The target is a DNA-binding transcriptional regulator of the ArsR family from Actinomycetes, or possibly one domain of it.

Target sequence: MDDVAEAIADPVRREILLMLHGTRLTAGEIADRFPISRPAISRHLRVLRECGLVHDASEGRRRFYTLEPSPLAELADWLTALAAPTPPSGCGWPAKG

Starting antibody Fv, with the heavy chain (HC) and light chain (LC) each numbered sequentially: VH: QITLKESGPTLVKPTQTLTLTCTFSGFSLSNPDVGVSWIRQPPGKALEWLASIFLYDLTFNNPSLKSRLTVTKDTSKNQVVLTMTNMDPVDTATYYCARVRPREPDTFGLDIWGQGTLVTVSS VL: DIQMTQSPSSLSTSVGDRVTITCRASQDIDKKVAWYQQKPGKAPKLLIYAASNLQSGVASRFSGSGSGTDFTFTISSLQPEDVATYFCQQSYDTPITFGQGTKLEIK

The predicted pose of the binder on its target:
Amino acid sequence: MDDVAEAIADPVRREILLMLHGTRLTAGEIADRFPISRPAISRHLRVLRECGLVHDASEGRRRFYTLEPSPLAELADWLTALAAPTPPSGCGWPAKG
Amino acid sequence: QITLKESGPTLVKPTQTLTLTCTFSGFSLSNPDVGVSWIRQPPGKALEWLASIFLYDLTFNNPSLKSRLTVTKDTSKNQVVLTMTNMDPVDTATYYCARVRPREPDTFGLDIWGQGTLVTVSS
Amino acid sequence: DIQMTQSPSSLSTSVGDRVTITCRASQDIDKKVAWYQQKPGKAPKLLIYAASNLQSGVASRFSGSGSGTDFTFTISSLQPEDVATYFCQQSYDTPITFGQGTKLEIK
Repeated sequence: MDDVAEAIADPVRREILLMLHGTRLTAGEIADRFPISRPAISRHLRVLRECGLVHDASEGRRRFYTLEPSPLAELADWLTALAAPTPPSGCGWPAKG
Repeated sequence: QITLKESGPTLVKPTQTLTLTCTFSGFSLSNPDVGVSWIRQPPGKALEWLASIFLYDLTFNNPSLKSRLTVTKDTSKNQVVLTMTNMDPVDTATYYCARVRPREPDTFGLDIWGQGTLVTVSS
Repeated sequence: DIQMTQSPSSLSTSVGDRVTITCRASQDIDKKVAWYQQKPGKAPKLLIYAASNLQSGVASRFSGSGSGTDFTFTISSLQPEDVATYFCQQSYDTPITFGQGTKLEIK
């Protein structure tokens, strides 16, 4: 997904995803860990939510964010294949010649 | 016991590049919750924040110095390195590295500081 | 940039007195204020983080309060070892900025 790749190109959003690995946090808890304003953090979370990398849920008056890893897994498979030491066999890019 | 120590040259000529190293003892920079800041203090003047670095080389640089600063982290050596280009006599200051408090709700502060190193920029 | 206006710039008072130092931020910074003590020739020491939380190992006579734009640092009963410069720091947004400091002396 092109939106996923664009979302993770930002180093702040990558750090937010790392913070959410294996846990859930509110926007306030995320903002407390960086010298980044609360509106800026909310904007980053919106980008991550809109591309499916995080989801949020209310529990009482608090809104928690949780990592959604499946879009990353799809991108990782593609990157792993591309970075392989030898070209994939089959319908690759044959030399013209 | 957790300590930070700044090392590098104490005398630099104008236009030269300053490289300072902050070495951690008693705590690992591979911990994902750790941030490091560089702060300087000209003699008799207020503290000035230079840069902060977190996991995966996420950095924040003071905009007034942005093009001159590079901060990197070498977790294998437990070190953070500051590089500052085109030094000028006005950059003469004591340079500190400091740890950003490990992750806790509602916290952000510089809880452990190195002793500082005075860098003089002079012909 | 967020300015931290600290007052007073210097203060001379007696052992046992209550000391109050204030910082005003140029915009709402929630509770993202820290307070530091710095003695001559030494690195700063963190006393208070997140406006009101006492750092581990810091004496209970030190306290902080405030939210938004107005913050207060208090020493409930001044001791001789508290002679130092005190300053606030905001971490709400970059650049991180510090107050110019309050030099505290005993008269």

All structures and outcomes described here are computed predictions, and none has been measured in an experiment.

The first mutant carries HC E104P, in CDR-H3, where the glutamate has no lasting contact with the target. Predicted affinity is essentially unchanged, and the starting design remains the running best. The proline does not engage the target either, although a close approach between two negative charges, HC D106 and target D32, disappears. The loop seems to tolerate both the loss of a charge and a more restricted backbone at this position.

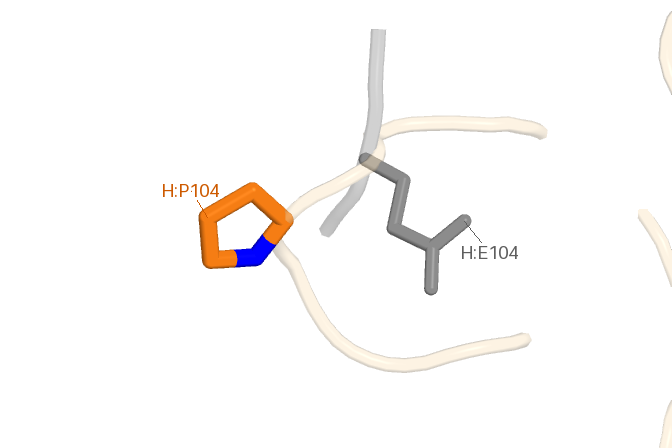
HC E104P, with no target residue near enough to draw; close-ups show the old side chain in gray, the new one in orange and target residues in blue. Each close-up shows one of several predicted models, with close polar atoms joined by dashes; the text goes by what most predictions agree on, which may be fewer bonds.

The next mutant combines HC R103Q + LC K32M. HC R103, in CDR-H3, lies against target M19 and R33, while LC K32, in CDR-L1, hydrogen bonds to the backbone of target A31 and F34. By the model, this mutant is far less likely to bind than the running best. No reliable binding arrangement emerges. Methionine cannot donate the hydrogen bonds that lysine does, and glutamine has less reach than arginine, but the effects of the two swaps cannot be separated here.

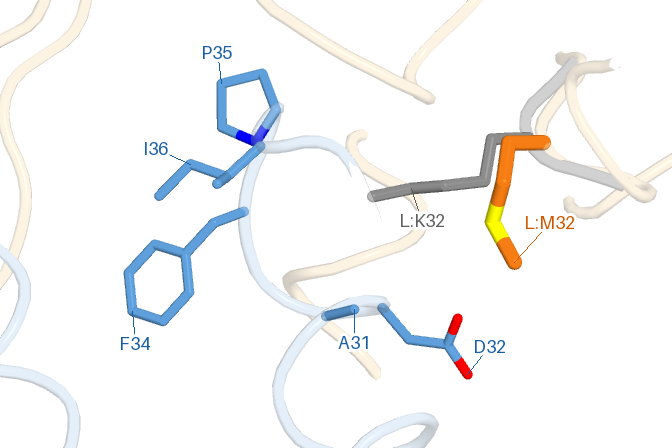
LC K32M, with the mutant overlaid on the earlier design's pose, beside target A31, D32, F34, P35 and I36.

HC R103E, on its own, reverses the charge of the side chain that rests on target M19 and R33. Predicted affinity falls sharply, and the model cannot place the antibody with confidence. A glutamate might have been expected to pair with target R33, so charge matching with that neighbor does not explain the result. Altered packing or a change in the shape of CDR-H3 may contribute.

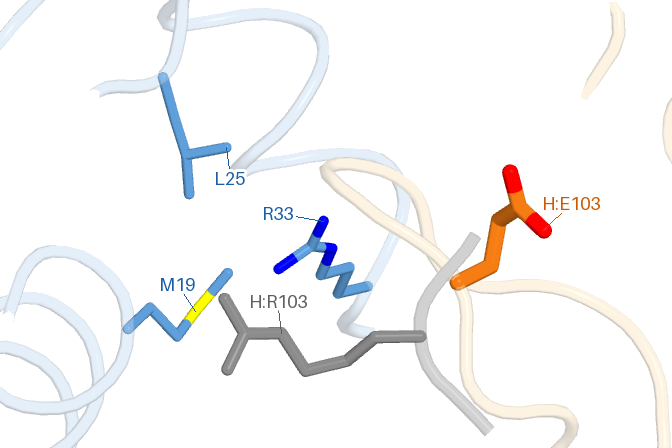
HC R103E, with the mutant overlaid on the earlier design's pose, beside target M19, L25 and R33.

LC Y92D changes a CDR-L3 tyrosine that leans on target S37 and forms backbone-to-backbone hydrogen bonds with target I36 and S37. The mutant is far inferior to the running best by the score. Its position on the target is uncertain. Aspartate can in principle make the same backbone bonds, which suggests that the aromatic side chain matters, perhaps by covering target S37 and steadying the paired backbones.

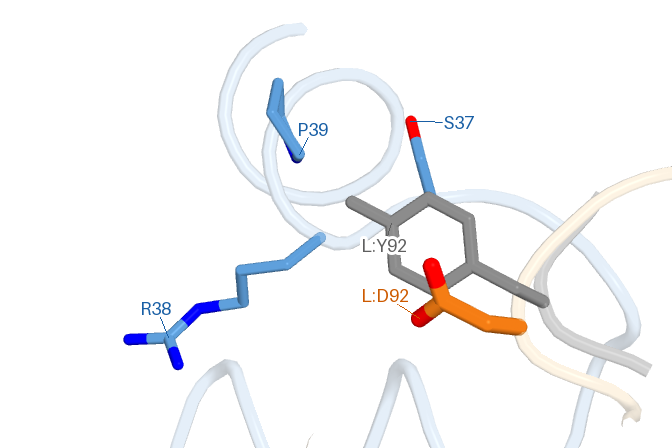
LC Y92D, shown with target S37, R38 and P39.

HC L58V shortens a CDR-H2 leucine that nestles among target P11, V12 and E15, all helical residues, and the target loop residue F34. The swap is expected to reduce affinity greatly, and it yields no dependable model of the complex. Valine is still hydrophobic, but it is one carbon shorter and branches next to the backbone. It probably cannot fill the space between the target's helix and loop as leucine does.

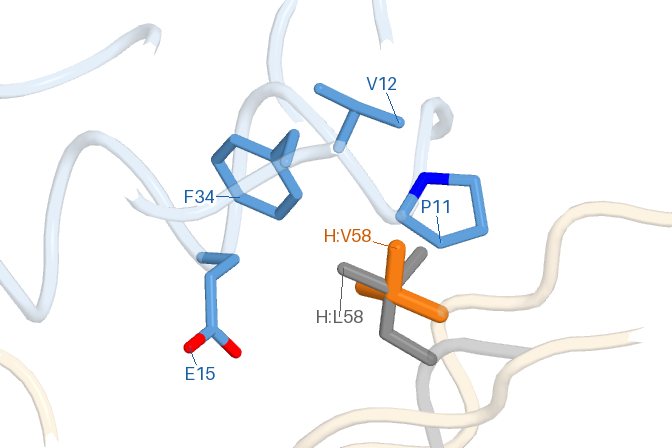
HC L58V, shown with target P11, V12, E15 and F34.

LC K32Y puts an aromatic ring in place of the lysine that hydrogen bonds to the backbone of target A31 and F34. The mutant is about level with the running best by the score, and the swap is not carried forward. The antibody adopts a different pose, in which the tyrosine lies against target S37 and P39. This new packing may make up for the lost hydrogen bonds.

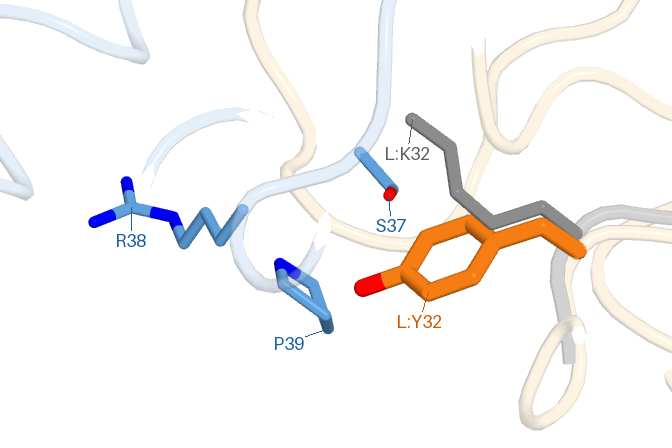
LC K32Y, with the previous binder overlaid on the new pose, beside target S37, R38 and P39.

HC L58I exchanges the leucine touching target P11, V12, E15 and F34 for its isomer. By the model, the mutant is much less likely to bind, and no trustworthy pose is found. Isoleucine matches leucine in size and is similarly hydrophobic, but like valine it branches at the beta carbon. Taken together, the two swaps suggest that this patch of the target is selective for side-chain shape.

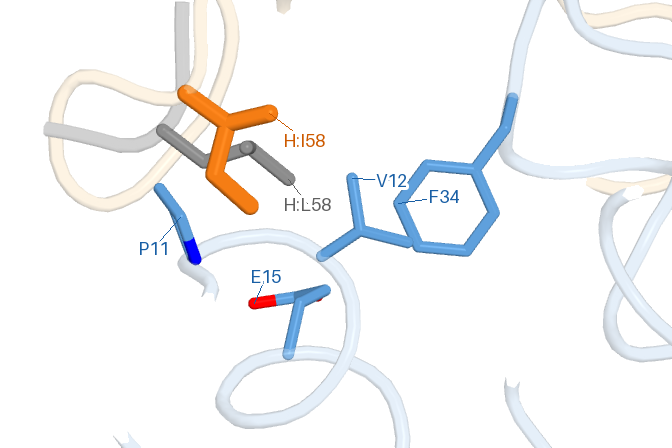
HC L58I, shown with target P11, V12, E15 and F34.

HC Y56H alters a CDR-H2 tyrosine whose only partner is target L18. Predicted affinity rises, and this mutant becomes the running best. The histidine keeps the contact with target L18 and adds a hydrogen bond to target E15. Elsewhere, LC K32 gains a salt bridge with target D32 and gives up its bond to the backbone of target F34. The compact polar ring probably suits a helix face that presents a hydrophobic residue beside an acidic one, and the new salt bridge may also help.

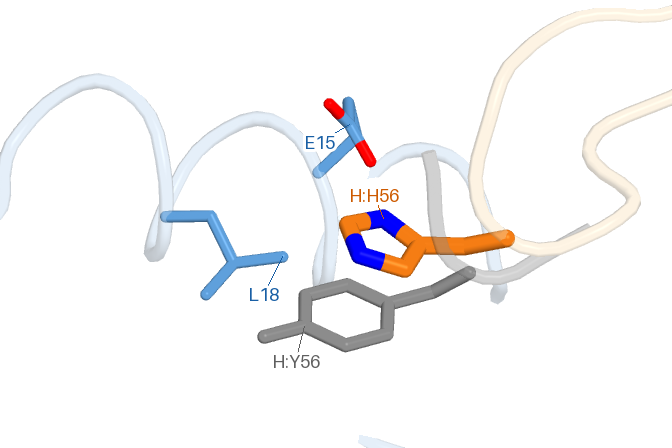
HC Y56H, shown with target E15 and L18.

With HC H56 in place, HC P102K replaces a CDR-H3 proline that makes no persistent contact with the target. The mutant is inferior to the running best by the score. The lysine forms a salt bridge with target E15 and lies along target R33, and HC R103 no longer sits close to the like charge of that arginine. However, HC F54 loses its contact with target P35. That loss, or the removal of a proline that may shape the loop, could outweigh the apparently favorable changes in charge pairing.

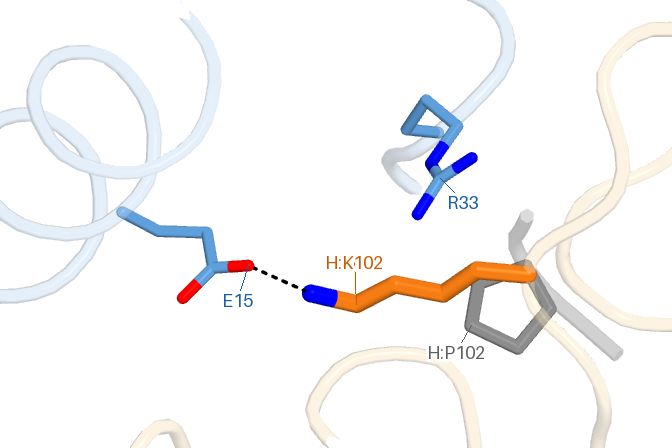
HC P102K, shown with target E15 and R33.

HC D106Y + LC D93L replaces an aspartate in each chain. HC D106, in CDR-H3, only grazes target D32, whereas LC D93, in CDR-L3, sits against target I36 and S37 and hydrogen bonds to the backbone of the latter. Predicted affinity falls steeply, and the model settles on no convincing complex. Leucine has no side-chain group for hydrogen bonding, and tyrosine adds considerable bulk to CDR-H3. Either swap, or both, could be responsible.

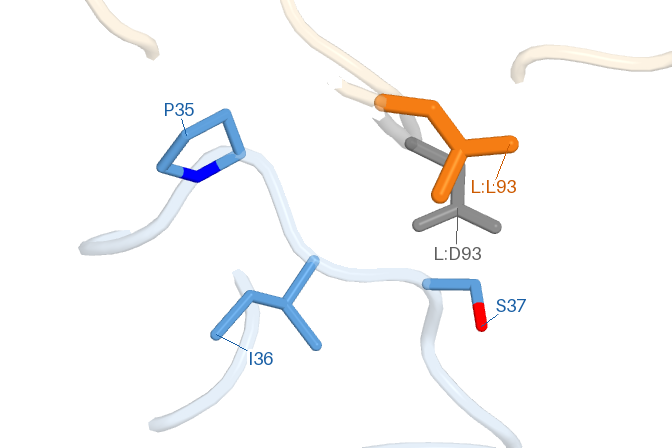
LC D93L, shown with target P35, I36 and S37.

LC Y92D is now made in the running best that carries HC H56, where the tyrosine rests on target S37 and shares a backbone-to-backbone hydrogen bond with it. The swap is expected to reduce affinity, though less severely than in the starting design. The aspartate preserves the backbone bond but loses the packing against target S37, and the like charges of HC R103 and target R33 move apart. This supports the inference that the tyrosine side chain contributes something that backbone pairing alone does not.

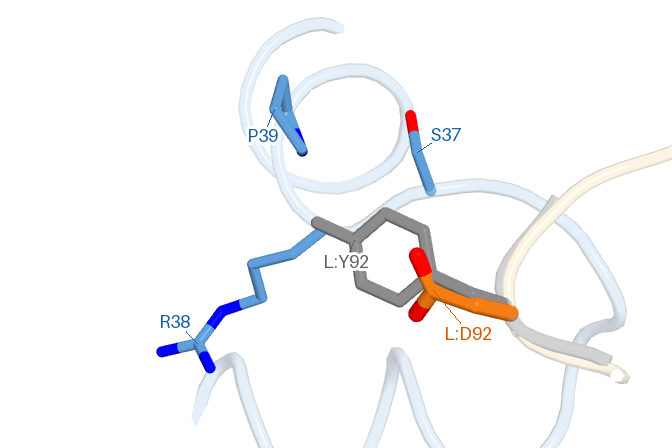
LC Y92D in the HC H56 background, shown with target S37, R38 and P39.

HC R103L substitutes a hydrophobic side chain for the arginine, which in the running best lies near the positive charge of target R33. The mutant is far inferior by the score. The leucine finds no stable partner on the target. In addition, LC K32 loses its salt bridge with target D32, and LC T94 loses both its backbone hydrogen bond and its packing with target P35. Any relief of charge repulsion appears to be outweighed by a disturbance that extends to the light chain.

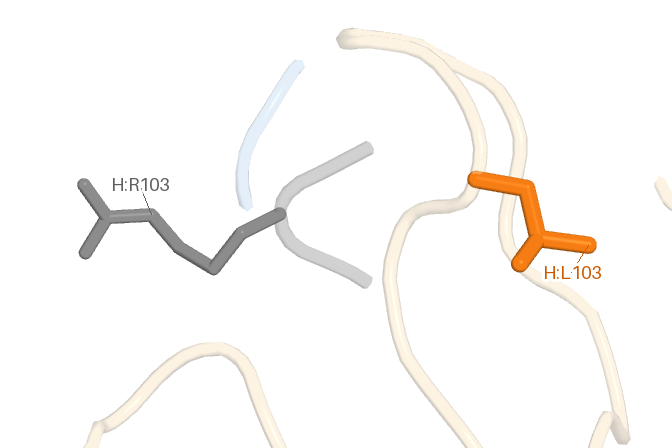
HC R103L, with the previous binder overlaid on the new pose and no target residue near enough to draw.

LC Y92L places an aliphatic side chain where the tyrosine contacts target S37 and pairs with its backbone. The model rates this mutant far less likely to bind than the running best and gives it no well-defined pose. Since neither aspartate nor leucine stands in for tyrosine, the position seems to need more than an uncharged or hydrophobic residue. The flat ring, its hydroxyl or both may be important.

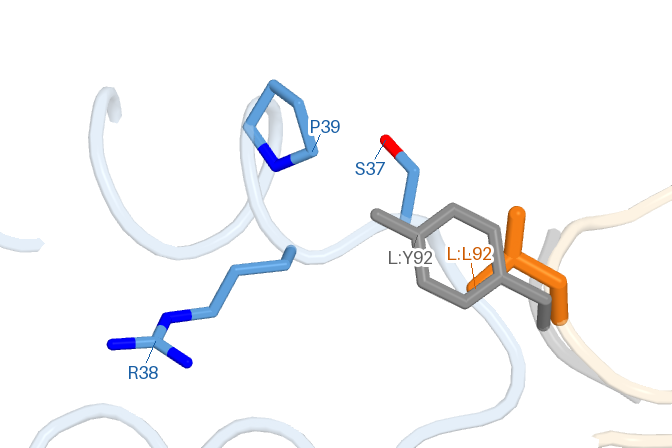
LC Y92L, shown with target S37, R38 and P39.

LC I96W enlarges a CDR-L3 residue that touches target P35. The swap is expected to enhance affinity, and it joins HC Y56H in the running best. The tryptophan contacts the same proline, so the gain involves no new partner. Proline rings often stack well against aromatic faces, and the broad indole probably covers this one more fully than isoleucine does.

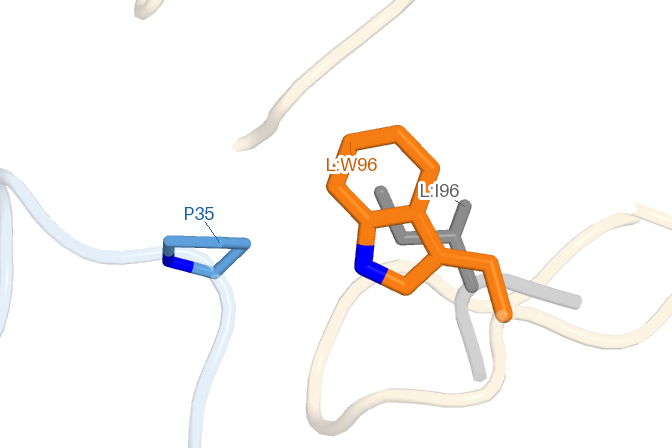
LC I96W, shown with target P35.

LC W96Y then exchanges the tryptophan on target P35 for another aromatic residue. Predicted affinity falls by a wide margin, and the running best keeps its tryptophan. Tyrosine still touches target P35, so the contacts alone do not account for the drop. Aromatic character is apparently not enough, and the size of the indole or the placement of its hydrogen-bond donor may matter.

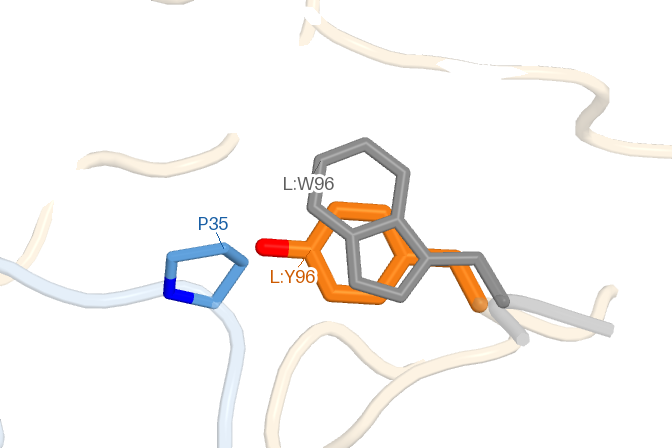
LC W96Y, shown with target P35.

HC R103A + LC S91V changes CDR-H3 and CDR-L3 together. In the running best, HC R103 has no consistent contact with the target, and LC S91 only brushes target P35. The mutant is superior by the score, and both swaps are carried forward. HC A103 tucks against target R33, while LC V91 makes no sustained target contact. A small, neutral side chain may approach target R33 in a way that the longer ones tried here cannot, and valine may help to support CDR-L3. Neither swap is tested alone, so the gain belongs to the pair.

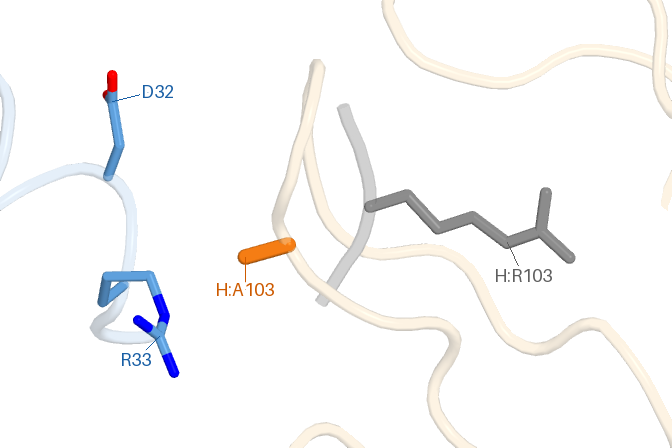
HC R103A, shown with target D32 and R33.

HC H56I replaces the histidine that hydrogen bonds to target E15 and lies against target L18. By the model, the mutant is less likely to bind than the running best. Isoleucine holds neither contact, although the neighboring HC L55 now touches target E15. The order of preference, with histidine above both tyrosine and isoleucine, is consistent with a site that favors a small ring able to pack and hydrogen bond at once.

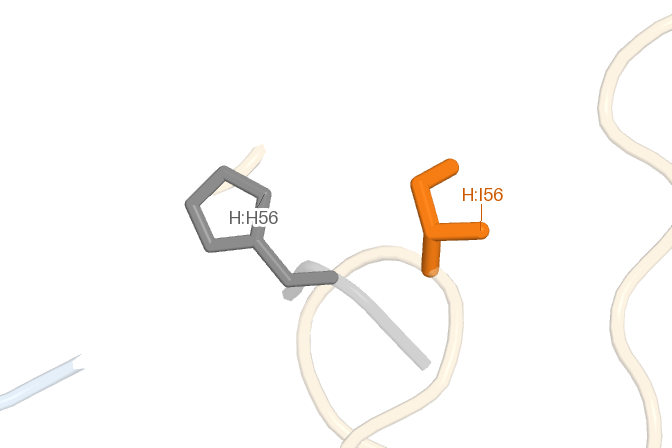
HC H56I, with the previous binder overlaid on the new pose and no target residue near enough to draw.

The best design overall carries HC Y56H + HC R103A + LC S91V + LC I96W and is far superior to the starting design by the score. Its interface is predicted with confidence, and in this complex LC W96 also hydrogen bonds to the backbone of target P35.

Final sequence: VH: QITLKESGPTLVKPTQTLTLTCTFSGFSLSNPDVGVSWIRQPPGKALEWLASIFLHDLTFNNPSLKSRLTVTKDTSKNQVVLTMTNMDPVDTATYYCARVRPAEPDTFGLDIWGQGTLVTVSS VL: DIQMTQSPSSLSTSVGDRVTITCRASQDIDKKVAWYQQKPGKAPKLLIYAASNLQSGVASRFSGSGSGTDFTFTISSLQPEDVATYFCQQVYDTPWTFGQGTKLEIK

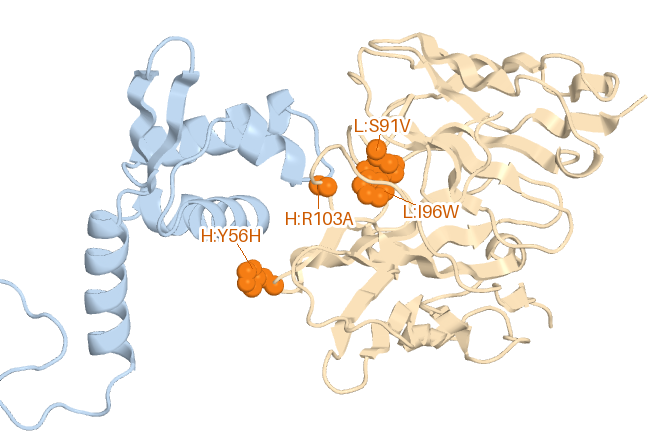
The whole final complex, with the target in pale blue, the binder in pale orange and the side chains that differ from the start as orange spheres.

The predictions favor a binder that surrounds the target's F34 to S37 loop while also engaging the nearby helical surface. Target P35 is central, contacted by the aromatic side chains of HC F54, HC F60, HC F108 and LC W96, although only the last of these positions is varied here. CDR-L3 follows the target's backbone, with LC T94 bonding to P35 and LC Y92 and D93 bonding to S37. Among the residues tried, tryptophan is preferred at LC 96 and tyrosine at LC 92. On the helical surface, the model favors leucine at HC 58, against target P11, V12 and E15, and histidine at HC 56, between target E15 and L18. LC K32 supplies a positive charge for target D32, though tyrosine is tolerated there in the starting design with a different pose. Alanine at HC 103, beside target R33, is favored in combination with valine at LC 91.

The predictions argue against beta-branched residues at HC 58, isoleucine at HC 56, lysine at HC 102, glutamate or leucine at HC 103, aspartate or leucine at LC 92, and tyrosine at LC 96. HC R103Q + LC K32M and HC D106Y + LC D93L are disfavored as pairs. Against this target, predicted affinity appears to depend closely on side-chain shape, and neither a chemically conservative swap nor an added salt bridge is enough to preserve it.